# Minibinder substitutions against a Bacillales DNA-binding protein

The target is a DNA-binding protein from Bacillales.

Target sequence: MANGTIIIPGMGDQTDADKISRALHDTWGIRSAEVALDRKEAVVAYDELAASMRDFQQAVLDLGFEIKTGDGESIESFHDWHLEDK

Starting binder sequence: SSVERLRRIIAYGMERYLETGDEREISKKFFNSLKRRGFDPDELERFIEENFPYLLDSPAGRVLLEAIEQYVAAKRAQ

Here is the predicted structure of the unmutated complex.
Amino acid sequence: MANGTIIIPGMGDQTDADKISRALHDTWGIRSAEVALDRKEAVVAYDELAASMRDFQQAVLDLGFEIKTGDGESIESFHDWHLEDK
Amino acid sequence: SSVERLRRIIAYGMERYLETGDEREISKKFFNSLKRRGFDPDELERFIEENFPYLLDSPAGRVLLEAIEQYVAAKRAQ
């Protein structure tokens, strides 16, 4: 079980927060999500065997929001998933 | 590796099945996860047949396999 924070400066109202919460809860691997409008952030708890923070970050990016990590690093979007070549 | 990644994704679904028993929710969310990840349908089907033959051996596995089959069919119909 792992936790992570996504900073979402563009989350402007409760409608945005609800969209973000729904997208996070619909992402495979999620255990819980807390979206805080007043702090412009989302905290996720997830199964690290099934997902990584990139999955949740991409779910928020797909809604059209910019994001930052809880430690201030910028995050690139996932590229399309393909089964790897050796 | 890709097999290890799929194993982790499948294990989460098996656990969710044991926790909730909600086949419709699991099938829907797994299908959407496959769609978001953009798996090539022919590669996915081959990987599952080669590496996860035991999905047919349990109710939870059959729910996940059904979602995989629906995803493959949807991508091929496009």

All structures and binding effects described here are computed, not measured.

## Trial 1: Ile9 to Arg

The thing to know about Ile9 to Arg, in the binder's first helix, is that it strengthens the predicted interaction. The starting design has no reliable placement on the target, whereas Arg9 lies against target Trp28 and hydrogen-bonds to it through its own backbone. Arginine's long, flat-tipped side chain may suit the indole ring. This variant becomes the reference, the best design so far, on which the next trial builds.

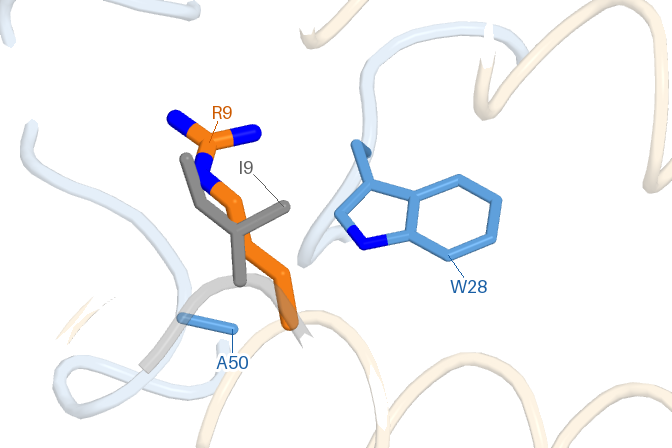
Ile9 to Arg beside target Trp28 and Ala50, with the old side chain gray, the new one orange and target residues blue. Throughout, dashed lines are the polar contacts of just the one model drawn; the text goes by what most predictions agree on, which may be fewer bonds.

## Trial 2: Arg9 to Trp, Tyr12 to Leu, Arg36 to Met

These substitutions are computed to be highly unfavorable for binding. In the reference, Arg9 and Tyr12 both touch target Trp28, Tyr12 hydrogen-bonds to the backbone of target Gly29 and Ile30, and Arg36 in helix 2 forms a salt bridge with target Asp62. The variant has no dependable binding mode, possibly because it gives up several polar contacts and the ring at position 12 together.

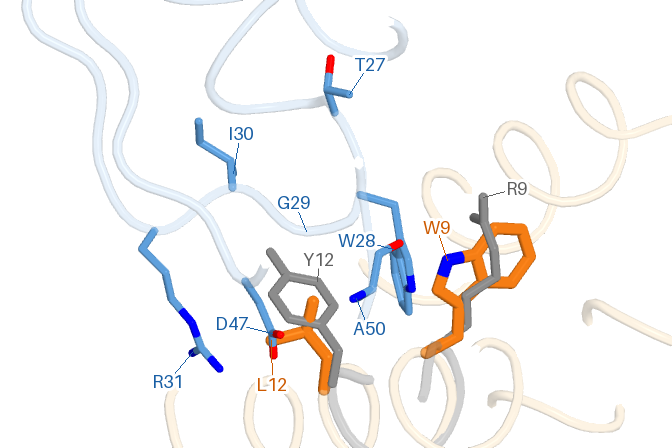
Tyr12 to Leu and Arg9 to Trp, overlaid on the reference pose near target Trp28, Gly29 and Ile30.

## Trial 3: Glu19 to Tyr, Lys29 to Leu, Arg36 to Ile

This combination appears severely detrimental to predicted binding. Binder Glu19 only grazes target Arg31, but Lys29 and Arg36 pair with target Asp26 and Asp62, respectively. Hydrocarbon side chains cannot replace those salt bridges, which may be why no convincing complex forms.

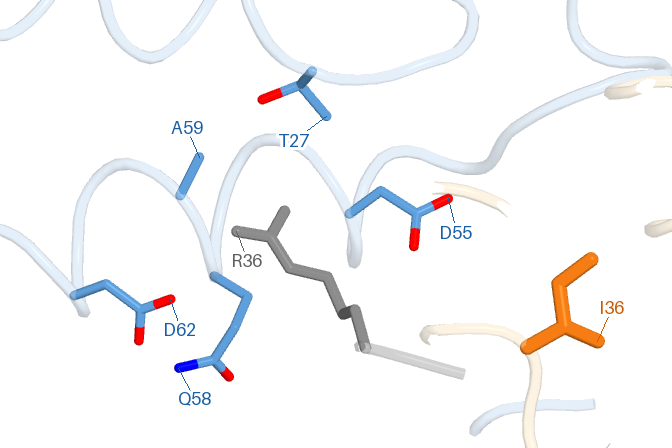
Arg36 to Ile, overlaid on the reference pose near target Ala59 and Asp62.

## Trial 4: Arg8 to His, Tyr12 to Phe, Asp40 to Ser

Relative to the reference, modelled binding improves greatly with these substitutions. His8 touches target Leu49, as arginine does. Lacking a hydroxyl, Phe12 gives up tyrosine's hydrogen bonds and its Ile30 contact, but stays against target Trp28, Gly29 and Arg31 and adds Asp47 and Ala50. Binder loop position 40 makes no lasting contact either way, while Glu19 gains a salt bridge with target Arg31.

A better-seated ring may outweigh the lost bonds and a new approach of binder Glu15 to the similarly charged target Asp47, though no substitution can be credited alone. All three are carried forward.

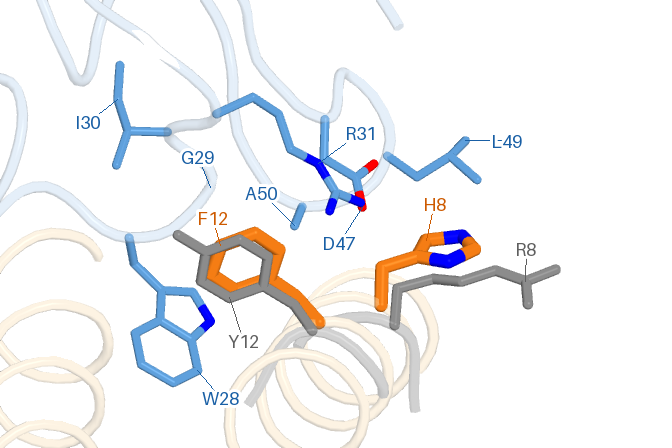
Tyr12 to Phe and Arg8 to His, with target Trp28, Arg31, Asp47, Leu49 and Ala50.

## Trial 5: Lys28 to Arg

With Lys28 to Arg, predicted binding goes down sharply. Lys28, in the binder's second helix, has no persistent target contact, and arginine keeps its charge, yet the variant cannot be placed reliably. The contacts do not explain this result.

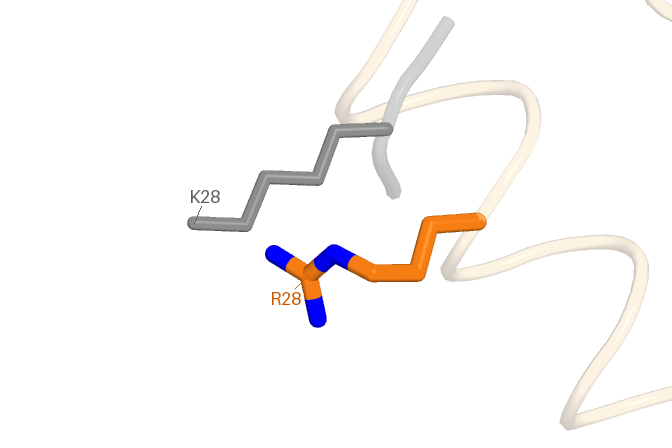
Lys28 to Arg, with no target residue near enough to draw.

## Trial 6: Arg5 to Lys, Phe12 to Ala, Lys29 to Met

Under these substitutions, expected affinity falls steeply. In the reference, Arg5 forms salt bridges with target Glu84 and Asp85, Phe12 covers the patch around target Gly29, and Lys29 pairs with target Asp26. Lysine preserves the charge at position 5, but alanine removes the ring and methionine is neutral. Any of these changes could contribute to the loss of a defined complex.

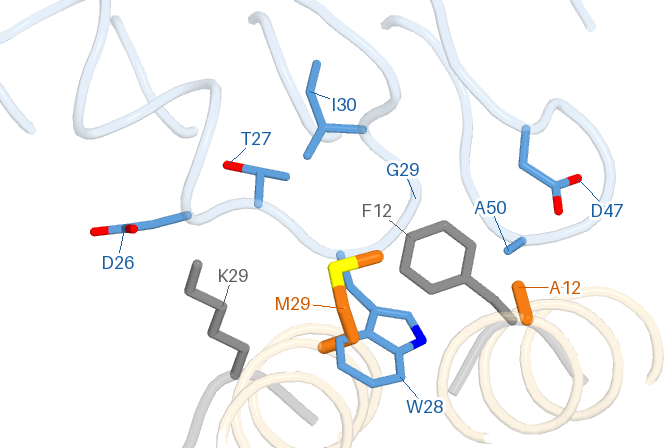
Phe12 to Ala and Lys29 to Met, overlaid on the reference pose near target Asp26, Trp28 and Gly29.

## Trial 7: Arg5 to Glu, Ile26 to Glu, Ser33 to His

The main point about this set is that it greatly weakens the modelled interaction. Binder Ile26 and Ser33 both rest against target Trp28, where a carboxylate would be costly to bury and histidine might crowd the ring. Glu5 would also face the acidic target residues that Arg5 pairs with. These remain inferences, since the variant finds no clear placement.

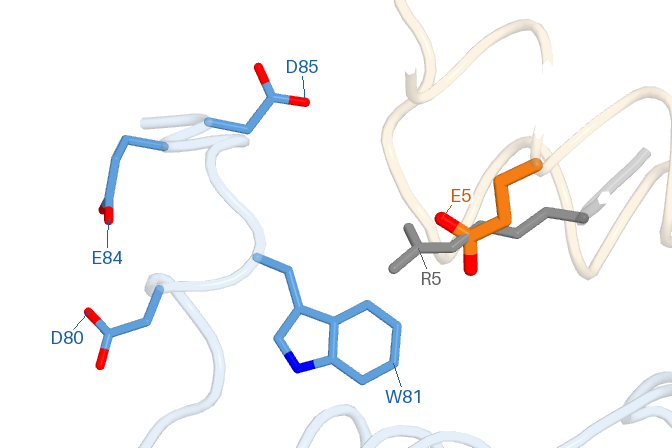
Arg5 to Glu, with target Asp80, Trp81, Glu84 and Asp85.

## Trial 8: Arg5 to Gly, Arg9 to Lys, Phe30 to Ile

The prediction for these substitutions is strongly unfavorable. Glycine removes Arg5's salt bridges and may loosen helix 1, while the other changes reshape two binder side chains that touch target Trp28. No trustworthy complex remains, and the effects cannot be separated.

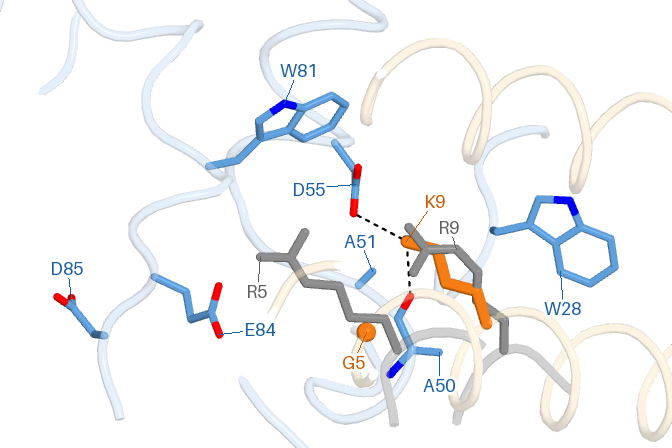
Arg9 to Lys and Arg5 to Gly, with target Trp28, Ala50, Glu84 and Asp85.

## Trial 9: Glu19 to Pro, Arg37 to Leu

This pair appears very detrimental to computed binding. Each substitution removes a salt bridge, from binder Glu19 to target Arg31 and from binder Arg37 to target Glu84. Proline may also distort the end of helix 1, and the binder's position on the target becomes uncertain.

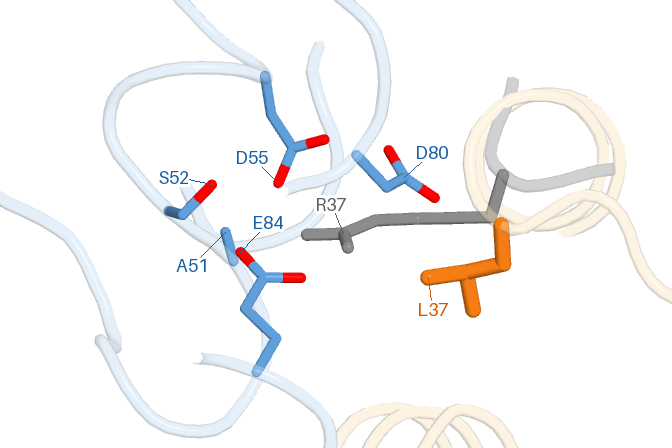
Arg37 to Leu, overlaid on the reference pose near target Asp55 and Glu84.

## Trial 10: Phe12 to Leu

Relative to the reference, predicted binding deteriorates markedly with Phe12 to Leu. The phenyl ring spans target Trp28, Gly29, Arg31, Asp47 and Ala50, whereas the leucine variant has no settled binding mode. This isolated change suggests that hydrophobicity is not enough and that the patch needs a broad, flat side chain.

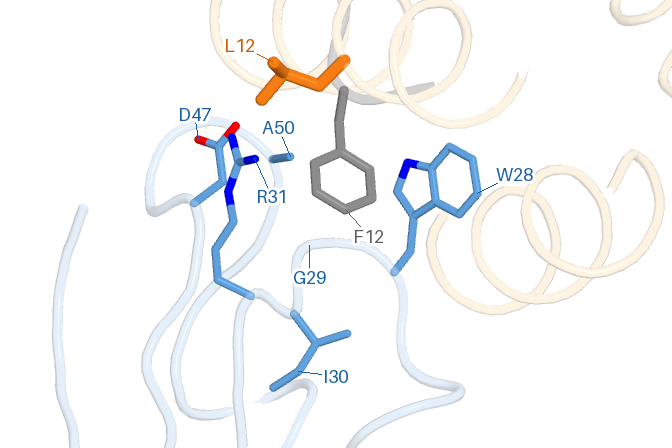
Phe12 to Leu, overlaid on the reference pose near target Trp28, Gly29, Arg31 and Ala50.

## Trial 11: Phe39 to Tyr

With Phe39 to Tyr, modelled binding goes up. Neither side chain at this binder loop position touches the target consistently here. Elsewhere, Arg9 now meets target Ala50 and hydrogen-bonds to its backbone, so the benefit may be indirect. Tyr39 joins the reference.

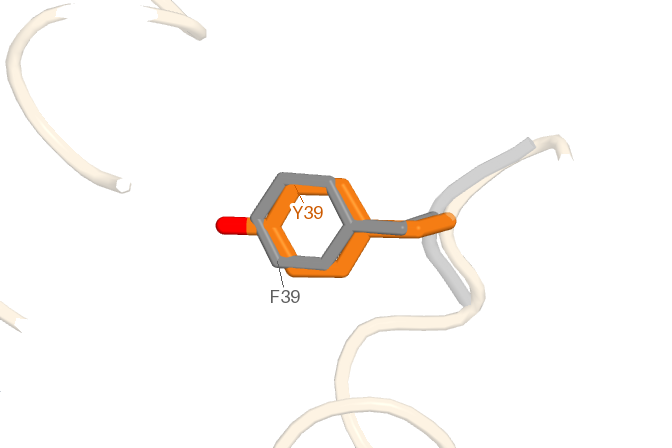
Phe39 to Tyr, with no target residue within drawing range.

## Trial 12: Phe12 to Asn, Leu64 to Val

Under this pair, computed affinity drops a long way. Small, polar asparagine cannot cover the surface that Phe12 does, and valine shortens a side chain that reaches target Trp28 from the binder's fourth helix. Lost packing plausibly accounts for the lack of a credible complex.

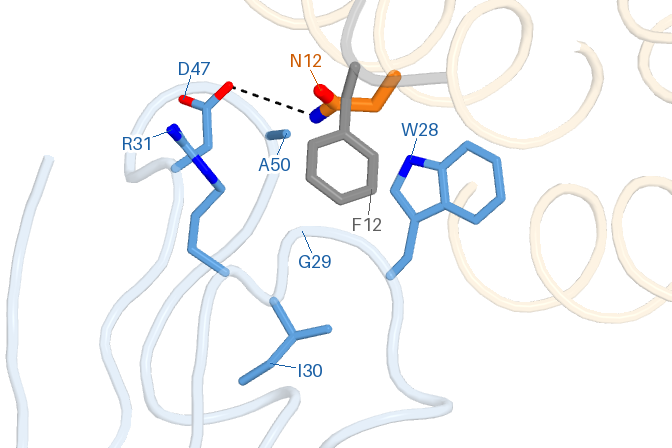
Phe12 to Asn, with target Trp28, Gly29, Ile30 and Arg31.

## Trial 13: Arg9 to Gln, Phe12 to Trp

What matters about these substitutions is that they greatly weaken the predicted interaction. The binder still docks, and Gln9 retains contact with target Trp28 and Ala50, but loses the hydrogen bond to Ala50's backbone. Trp12 trades target Arg31 for Asp47. Binder His8 gains contact with target Ala50 and binder Glu15 no longer sits near target Asp47, but neither compensates. Glutamine may be too short, tryptophan too bulky, or both.

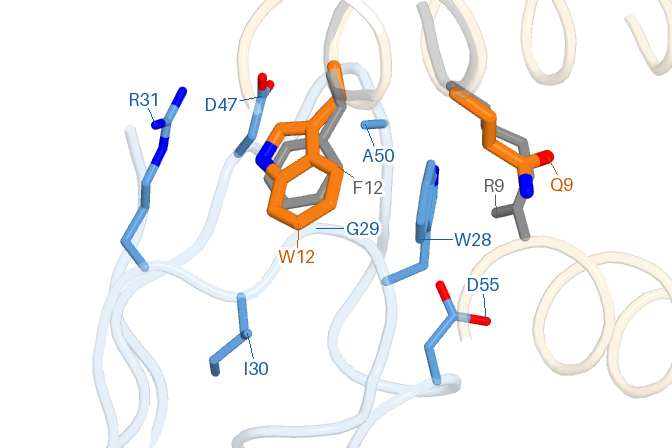
Phe12 to Trp and Arg9 to Gln, with target Trp28, Arg31, Asp47 and Ala50.

## Trial 14: Lys28 to Arg, Pro41 to Ala

This pair is computed to be favorable for binding. Binder Arg28 forms a salt bridge with target Asp26, where Lys28 has no regular partner. Position 41, in helix 3, stays out of the interface, but nearby Glu43 gains a salt bridge with target Lys86. Arg9 loses its hydrogen bond to target Ala50.

Lys28 to Arg alone fares badly in trial 5, so its effect seems to depend on context, here Ala41, Tyr39 or both. The two substitutions are carried forward.

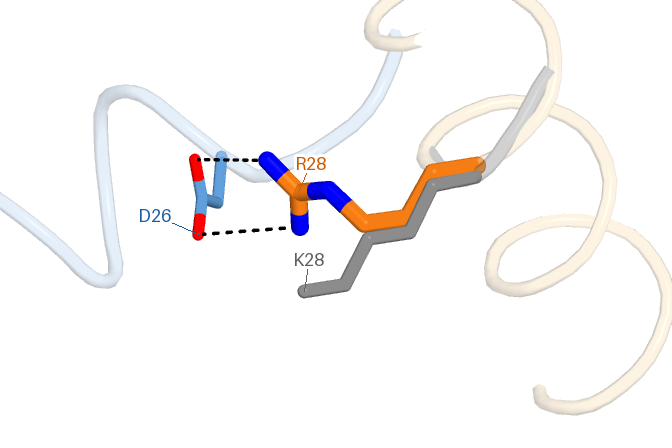
Lys28 to Arg, with target Asp26.

## Trial 15: Arg5 to Lys

Arg5 to Lys appears essentially inconsequential for predicted binding. In this reference, Arg5 touches target Lys86 and no longer makes its earlier salt bridges, while Lys5 touches target Asp85 and Lys86. Either long, basic side chain seems adequate, and the reference keeps arginine.

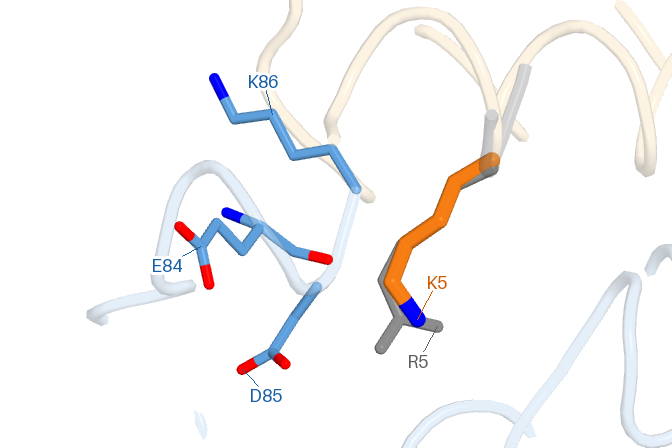
Arg5 to Lys, with target Glu84, Asp85 and Lys86.

## Trial 16: Arg16 to Ile, Arg37 to Tyr, Tyr54 to Met

Relative to the reference, expected binding improves with these substitutions. Tyr37 replaces a salt bridge to target Asp55 with a hydrogen bond and packing, and keeps contact with target Lys86. Ile16 just brushes target Arg31, where Arg16 has no stable contact, and binder position 54 remains off the interface. Arg9 regains its hydrogen bond to target Ala50, and Glu19 its salt bridge with target Arg31. The gain may reflect a closer overall fit, but belongs to the set, which is kept.

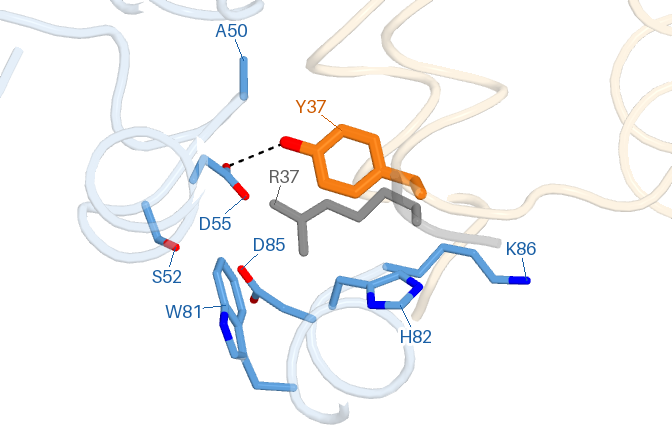
Arg37 to Tyr, with target Asp55, Trp81, His82 and Lys86.

## The resulting design

The trial 16 variant is the best overall, with a confidently modelled interface and far better predicted binding than the start.

Final binder sequence: SSVERLRHRIAFGMEIYLETGDEREISRKFFNSLKRYGYSADELERFIEENFPMLLDSPAGRVLLEAIEQYVAAKRAQ

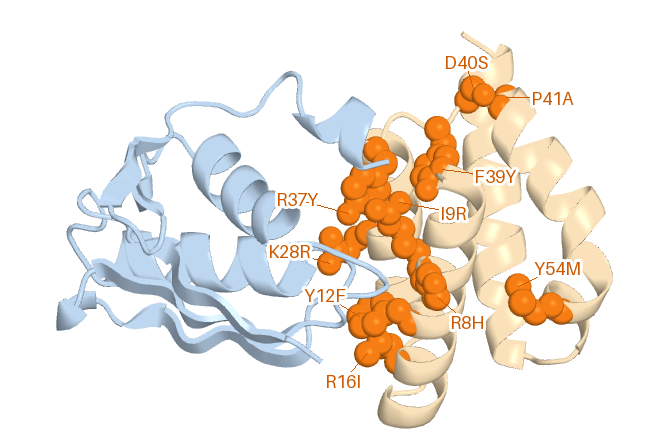
The final complex, with the target pale blue, the binder pale orange and side chains that differ from the start as orange spheres.

## What this target wants from a binder

The predictions favor surrounding target Trp28 with binder Arg9, Phe12, Ile26, Lys29, Phe30, Ser33 and Leu64. The clearest preference is for phenylalanine at position 12: leucine alone is much worse, as are combinations containing alanine, asparagine or tryptophan. At position 9 they favor arginine, which can lie along target Trp28 and reach the backbone of Ala50.

Around this core, they favor complementary polar groups: basic residues at binder positions 28 and 29 for target Asp26, glutamates at 15 and 19 for target Arg31, Glu43 for target Lys86, and Arg36 and Tyr37 for hydrogen bonds to target Asp55. This support comes from modelled contacts and combined substitutions, and Arg28 is favored only alongside Tyr39 and Ala41.

The predictions argue against shrinking the side chains around target Trp28, placing an acid against it, or replacing salt-bridging residues with purely nonpolar ones.